The target is a peroxiredoxin from a Verrucomicrobiales bacterium.

Target sequence: METLADKLKVDLKPKRKVLIIIDADPRTNPRAAEAVRLAGGVCVWEQVEVNIVLHHAAAHALGEAAADLPEGKMYKQFLPMVREKGGRVYVMPDDQTMEALDTEVILKNHIKEPALAELAAEAAIVIRF

Starting binder sequence: SESEEERERRFERELERVFRRYGLSEEIKEEARRKYRKNREYFTSEREIEGLVIGLRIARALQ

Here is the predicted structure of the unmutated complex.
Amino acid sequence: METLADKLKVDLKPKRKVLIIIDADPRTNPRAAEAVRLAGGVCVWEQVEVNIVLHHAAAHALGEAAADLPEGKMYKQFLPMVREKGGRVYVMPDDQTMEALDTEVILKNHIKEPALAELAAEAAIVIRF
Amino acid sequence: SESEEERERRFERELERVFRRYGLSEEIKEEARRKYRKNREYFTSEREIEGLVIGLRIARALQ
Repeated sequence: METLADKLKVDLKPKRKVLIIIDADPRTNPRAAEAVRLAGGVCVWEQVEVNIVLHHAAAHALGEAAADLPEGKMYKQFLPMVREKGGRVYVMPDDQTMEALDTEVILKNHIKEPALAELAAEAAIVIRF
Repeated sequence: SESEEERERRFERELERVFRRYGLSEEIKEEARRKYRKNREYFTSEREIEGLVIGLRIARALQ
């Protein structure tokens, strides 16, 4: 079992934060898949912390039918990877996209404008897709 | 259908293309190879391997 001291040692030096905001609709725009592929490539590097915001229609990437999206493998592979590497995957769905999301996904990952603004202010870089 | 050896050759070709474009050192090339081997379950196609290399560039720029 990992000790508390071991956990504190791991977090002593803060990581540089990379914020990736995805506006592209994954049902029609290949830039959404490009974005999660990039996030996966960045998040393997231990000196950075990658966080993703799925804005409006981009939140379909965490929908129940995400595996059926064009390049659905990208979302199913890289979104969990970002989480495993210590990052967060947030959703900011519009009303239409909200209906496509499981309630648990919304409850766990919903982010609102003030928190997004703080996340962006803390980021060393913000990348939009 | 792609063997481990074929995947490694493909990765090295893609890596060399990106490194030539951005002028990366041999040390950084070796770092990318280590990350690929440690995370192979995530990088199963050329496009995904390309993402690893681009990610290296971004992560290095932030140091």

All structures and outcomes described here are computational predictions, and none has been tested by experiment.

The first trial makes the change V18->I, which is predicted to benefit binding relative to the starting design. Position 18 lies in the binder's first helix, and neither valine nor isoleucine keeps up any contact with the target. The extra methylene may improve packing within the binder, but the interface itself offers no explanation. The change is carried forward, and this variant becomes the running best.

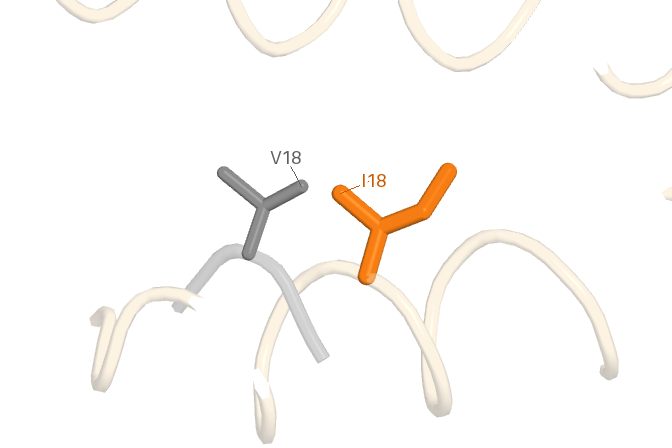
Close-up of V18->I, with the old side chain in gray and the new one in orange; target residues, otherwise blue, are too distant to appear. In every panel, a dashed line is a polar contact in that particular model; the discussion ignores those that don't recur across predictions.

Against the running best, the E41->Y + F43->T variant is predicted to be a far weaker binder. Binder F43, in the loop after the second helix, rests against target G41, V44, F78 and M81, whereas threonine makes no lasting contact. Binder position 41, in the second helix, merely trades a glancing contact with target Q77 for one with K85. The binder shifts on the target, and its Y42 loses hydrogen bonds to target Q77 and E84. Removing the aromatic ring from a hydrophobic patch is the more plausible cause, although the changes are not separated. Neither is kept.

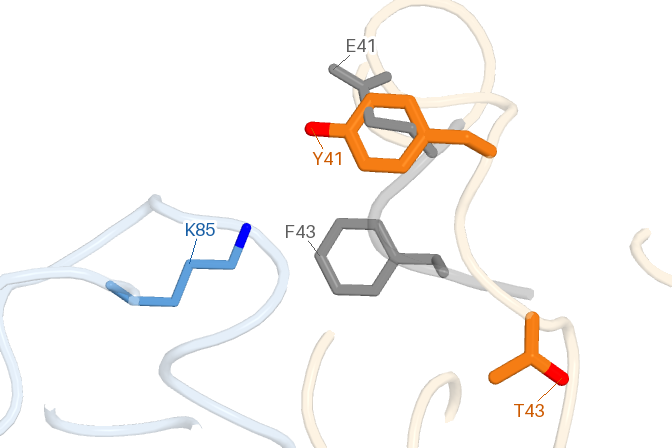
E41->Y + F43->T with target K85, the old binder superimposed on the new pose.

K35->T is of interest because it leaves predicted binding about where it was. From the binder's second helix, lysine lies against target V44 and W45, and threonine does the same. A shorter side chain with some nonpolar surface apparently suffices in this design. With no gain to carry forward, the binder retains K35.

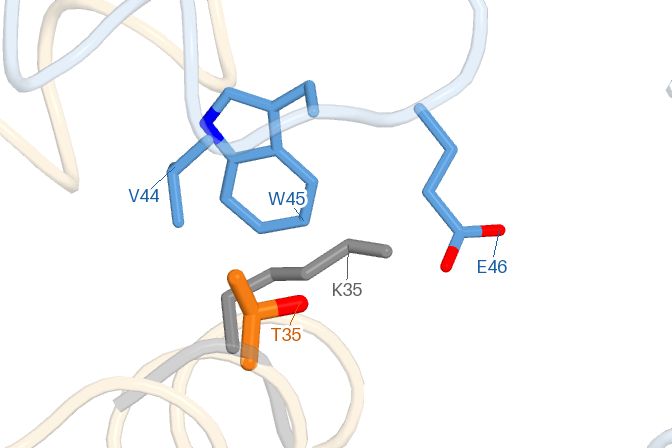
K35->T beside target V44, W45 and E46.

E48->S is expected, relative to the running best, to be detrimental to binding. In the binder's third helix, E48 forms a salt bridge with target K73 and leans on target F78. Serine gives up both for a hydrogen bond to the backbone of target R37, while binder R47 and E50 lose polar contacts with that same arginine. One reading is that serine offers too little carbon surface to cover the target's F78 ring. The change is dropped.

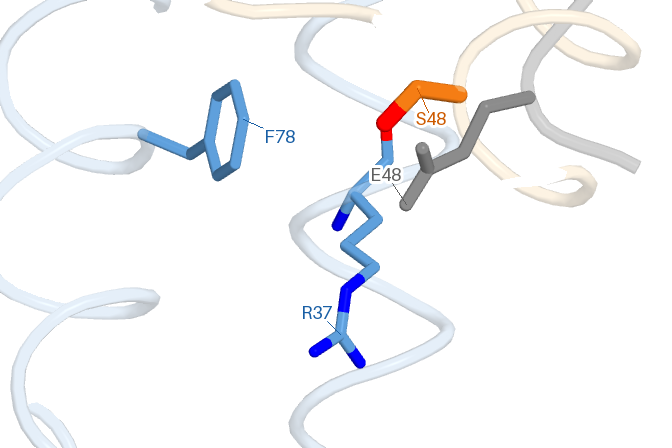
E48->S with target R37 and F78, the old binder superimposed on the new pose.

Compared with the running best, the K35->I + T44->L variant is modelled as the weaker binder. Isoleucine preserves the lysine's contacts with target V44 and W45. In the binder's loop, however, leucine cannot replace the hydrogen bond from T44 to target K73 and finds no stable partner, and the salt bridge from binder E48 to that lysine also disappears. The loss of polar anchoring around the loop may be responsible, but neither change is tested alone, and both are set aside.

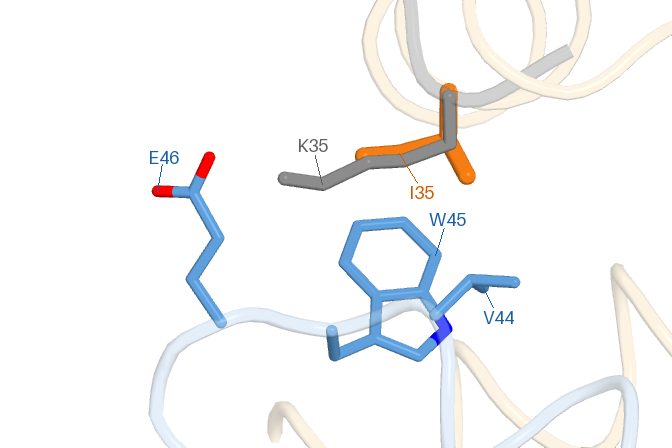
The K35->I change near target V44, W45 and E46.

K35->L + G51->D merits attention because it impairs predicted binding. Leucine again maintains the contacts with target V44 and W45. In the third helix, binder G51 only grazes target R37 and G41, while aspartate presses against target R37 and L38 and pairs with the arginine's charge. That new salt bridge comes with the loss of two others, from binder E48 to target K73 and from binder E50 to target R37. A carboxylate may be too bulky or too polar for so close an approach, though the leucine could also contribute. The running best is unchanged.

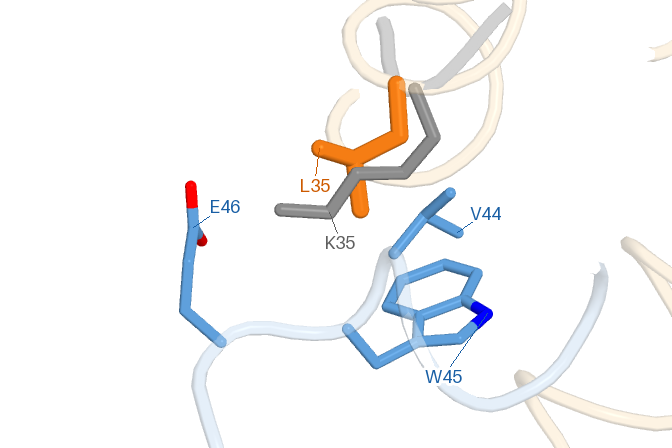
The K35->L change near target V44, W45 and E46.

L52->M is predicted to be neutral for binding relative to the running best. Leucine at this third-helix position only brushes target G41, V44 and W45. The more flexible methionine settles against target W45, with a hydrogen bond involving the backbone. Elsewhere, contacts are both gained and lost, including the loss of packing between binder I58 and target L38, so the effects may simply cancel. The leucine stays.

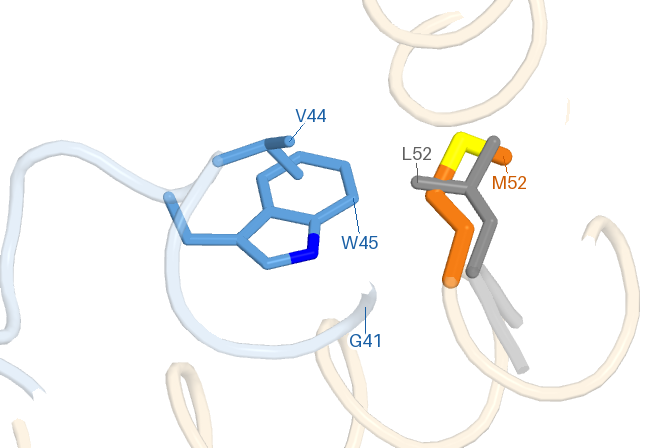
L52->M with target G41, V44 and W45.

Set against the running best, the E41->N + E48->V variant is computed to bind far more weakly. Asparagine loses the faint contact of binder E41 with target Q77. Valine at binder position 48 touches target R37, but no longer reaches K73 or F78. The pose moves, breaking hydrogen bonds from binder N39 to target K85 and from binder Y42 to target Q77. As with serine, the loss of contact with target F78 is a possible cause, although the accompanying change prevents a firm assignment. Both are discarded.

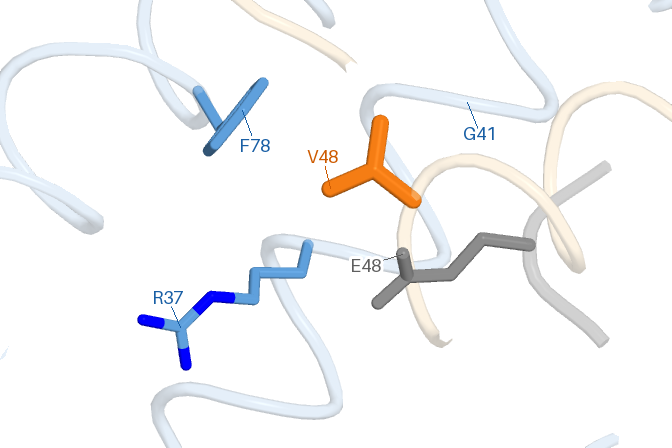
E48->V with target R37, G41 and F78, the old binder superimposed on the new pose.

L56->W is instructive because it sharply reduces predicted binding. Both leucine and tryptophan at this third-helix position lie against target W45, so the larger ring acquires no new partner. Some contacts form elsewhere, while the binder's salt bridges to target K73 and R37 are lost. These exchanges do not clearly account for the size of the effect; a bulky indole may be hard to accommodate beside the target's own tryptophan. The change is not retained.

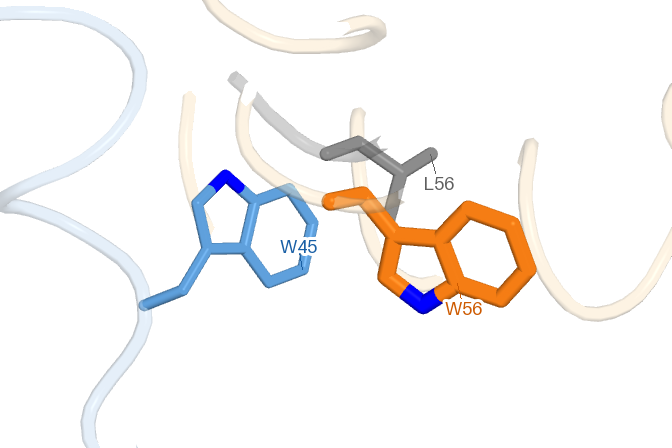
L56->W next to target W45.

Relative to the running best, I54->Y is expected to be unfavorable for binding. Binder I54, also in the third helix, makes an aliphatic contact with target L38, which tyrosine scarcely reaches despite its size. The salt bridge between binder E50 and target R37 is lost as well. A compact, branched side chain seems to fit this surface better than a long, flat ring, and the isoleucine remains.

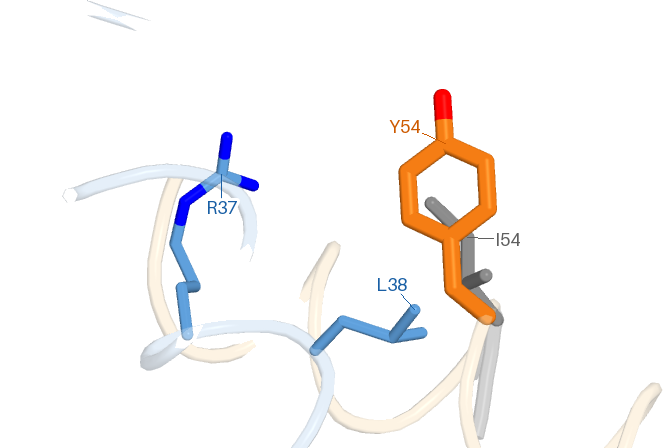
I54->Y beside target R37 and L38.

The I58->L variant is predicted to bind about as well as the running best. Isoleucine, further along the binder's third helix, contacts target L38 and V42; leucine keeps V42 and exchanges L38 for the target's strand residue V18. One hydrophobic contact thus replaces another, suggesting that this region accepts either shape. The change is not adopted.

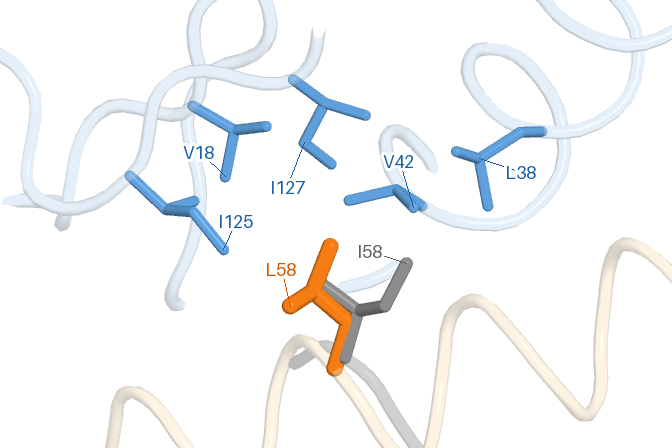
I58->L among target V18, L38, V42, I125 and I127.

Y42->R deserves a look because it weakens modelled binding. At the end of the binder's second helix, tyrosine has a backbone hydrogen bond with target Q77, covers target M81 and hydrogen bonds to target E84. Arginine keeps the first two interactions and turns the third into a salt bridge, but binder N39 loses its hydrogen bond to target K85, among other rearrangements. A charge pair may be poor compensation for the ring's broad, rigid surface and the disturbance nearby. The tyrosine is kept.

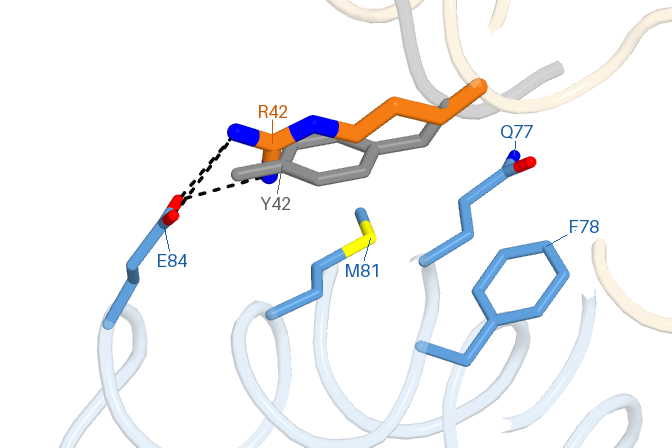
Y42->R with target Q77, F78, M81 and E84.

G51->A is predicted, relative to the running best, to be beneficial for binding. Where glycine hardly meets the target, the alanine methyl rests on target R37. Binder Y42 also gains contact with target F78, and binder F43 with target G40. Alanine favors helix formation and may fill a small gap without the bulk or charge of the aspartate tried earlier. The salt bridges from binder E48 and E50 to target K73 and R37 disappear here too, so their loss alone is unlikely to explain the earlier setbacks. This variant becomes the running best.

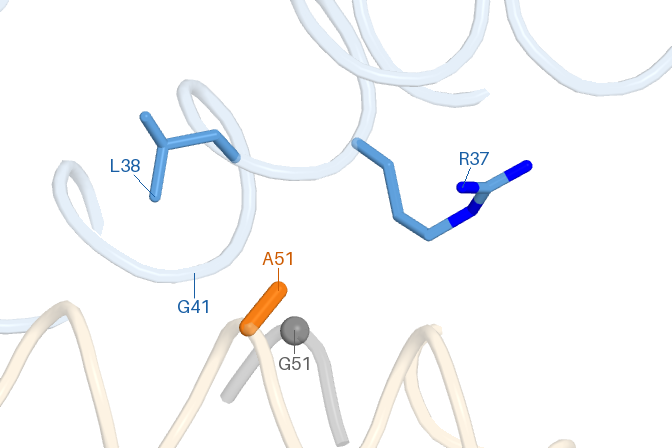
G51->A beside target R37, L38 and G41.

Versus this running best, the E48->T + L56->G variant is modelled as the stronger binder. Binder E48 by now lies against target R37, M74 and F78 without a salt bridge, and threonine holds R37 and F78 with a smaller, uncharged side chain. It thereby preserves the contact with target F78 that serine and valine lacked. Glycine at binder position 56 nearly relinquishes target W45, perhaps leaving that ring more room. Binder N39 and Q63 gain contacts with target M81 and Q47, respectively, while binder Y42 loses its backbone hydrogen bond with target Q77. The benefit cannot be divided between the changes, and both are carried forward.

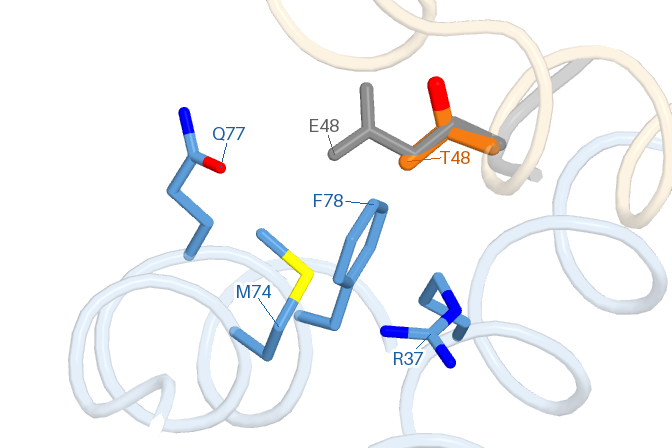
The E48->T change with target R37, M74, Q77 and F78.

K35->T + F43->Y is worth examining because it lowers predicted binding. Threonine still meets target V44 and W45, but cannot form the salt bridge that binder K35 makes with target E46 in the running best. In the binder's loop, phenylalanine contacts target G40, G41, V44 and M81, whereas tyrosine hydrogen bonds to the backbone of G40 and leans on F78. Either the missing charge pair or the altered ring packing could be responsible, and the pair is rejected.

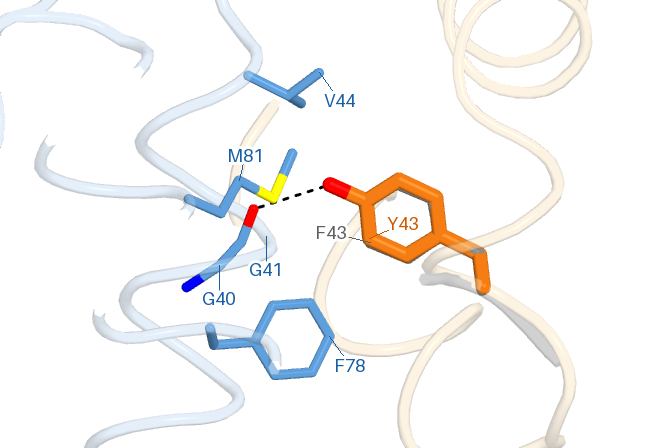
The F43->Y change among target G40, G41, V44, F78 and M81.

E41->D is expected to be neutral for binding relative to the running best. Glutamate at this second-helix position only skims target Q77, and with aspartate a backbone hydrogen bond to that residue appears. The charge is conserved and the position seems peripheral, which may explain why the added bond makes little difference. The binder keeps E41.

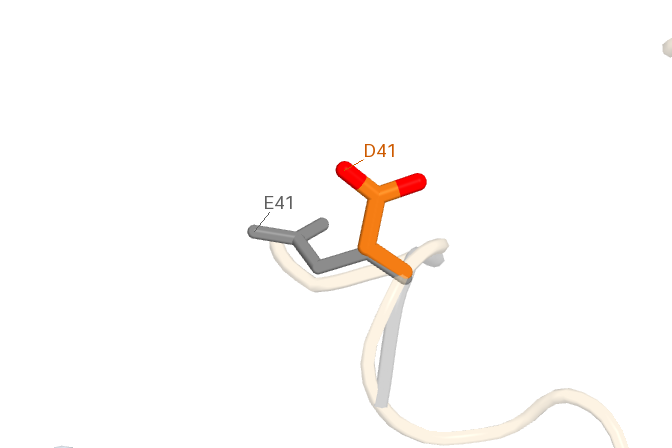
E41->D, with no target residue near enough to be drawn.

The variant carrying F43->Y alone is predicted to be about as good a binder as the running best. Tyrosine retains the loop's contact with target M81 and replaces the other packing with a hydrogen bond to the backbone of target G40, while binder N39 loses its bond to target K85. Either aromatic ring therefore appears acceptable. This suggests that the penalty for K35->T + F43->Y arises from losing the binder's lysine, now paired with target E46, or from the combination itself. A change that is neutral in one design need not be neutral in its successors. The phenylalanine is retained.

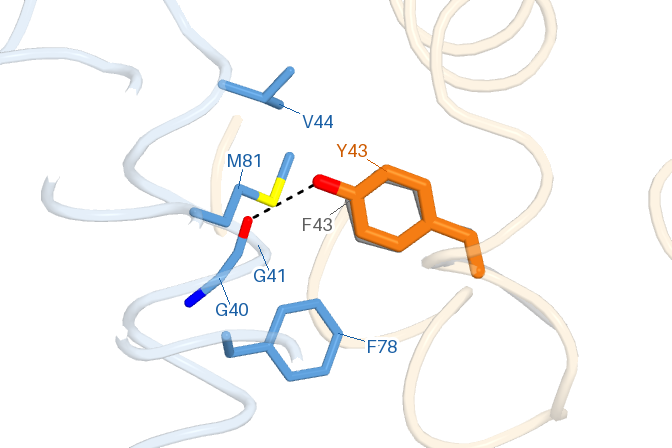
F43->Y with target G40, G41, V44, F78 and M81.

The best design overall carries V18->I + E48->T + G51->A + L56->G. It is predicted to bind far better than the starting design, and its interface is modelled with confidence.

Final binder sequence: SESEEERERRFERELERIFRRYGLSEEIKEEARRKYRKNREYFTSERTIEALVIGGRIARALQ

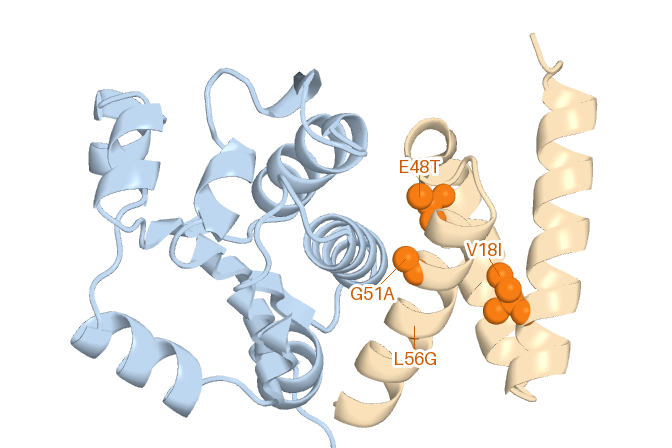
The whole final complex, with the target in pale blue, the binder in pale orange and the side chains that differ from the start as orange spheres.

Taken together, the predictions favor a binder that covers two largely nonpolar regions of the target with closely fitting side chains. The first, formed by target G40, G41, V44, F78 and M81, is served by aromatic residues: tyrosine at binder position 42, and phenylalanine or tyrosine at 43. The second centers on target W45, which is surrounded by binder E31, A32, K35, L52 and A59. Near target R37, the favored binder residues are small, with alanine at 51 and, at 48, a threonine that still reaches target F78. That threonine is supported only in combination with glycine at binder position 56. Away from the interface, isoleucine is preferred to valine at binder position 18.

Polar contacts border this packing, joining binder K35 to target E46, binder N39 to target K85 and binder R47 to target E71, while binder L62 and Q63 rest against target R16 and Q47. Additional salt bridges are no guarantee of better predicted binding, since the variants with arginine at binder position 42 or aspartate at 51 each form one and fare worse. The predictions also argue against tyrosine at binder position 54, tryptophan at 56 and serine at 48 and, on the evidence of a paired change, against giving up the aromatic ring at 43.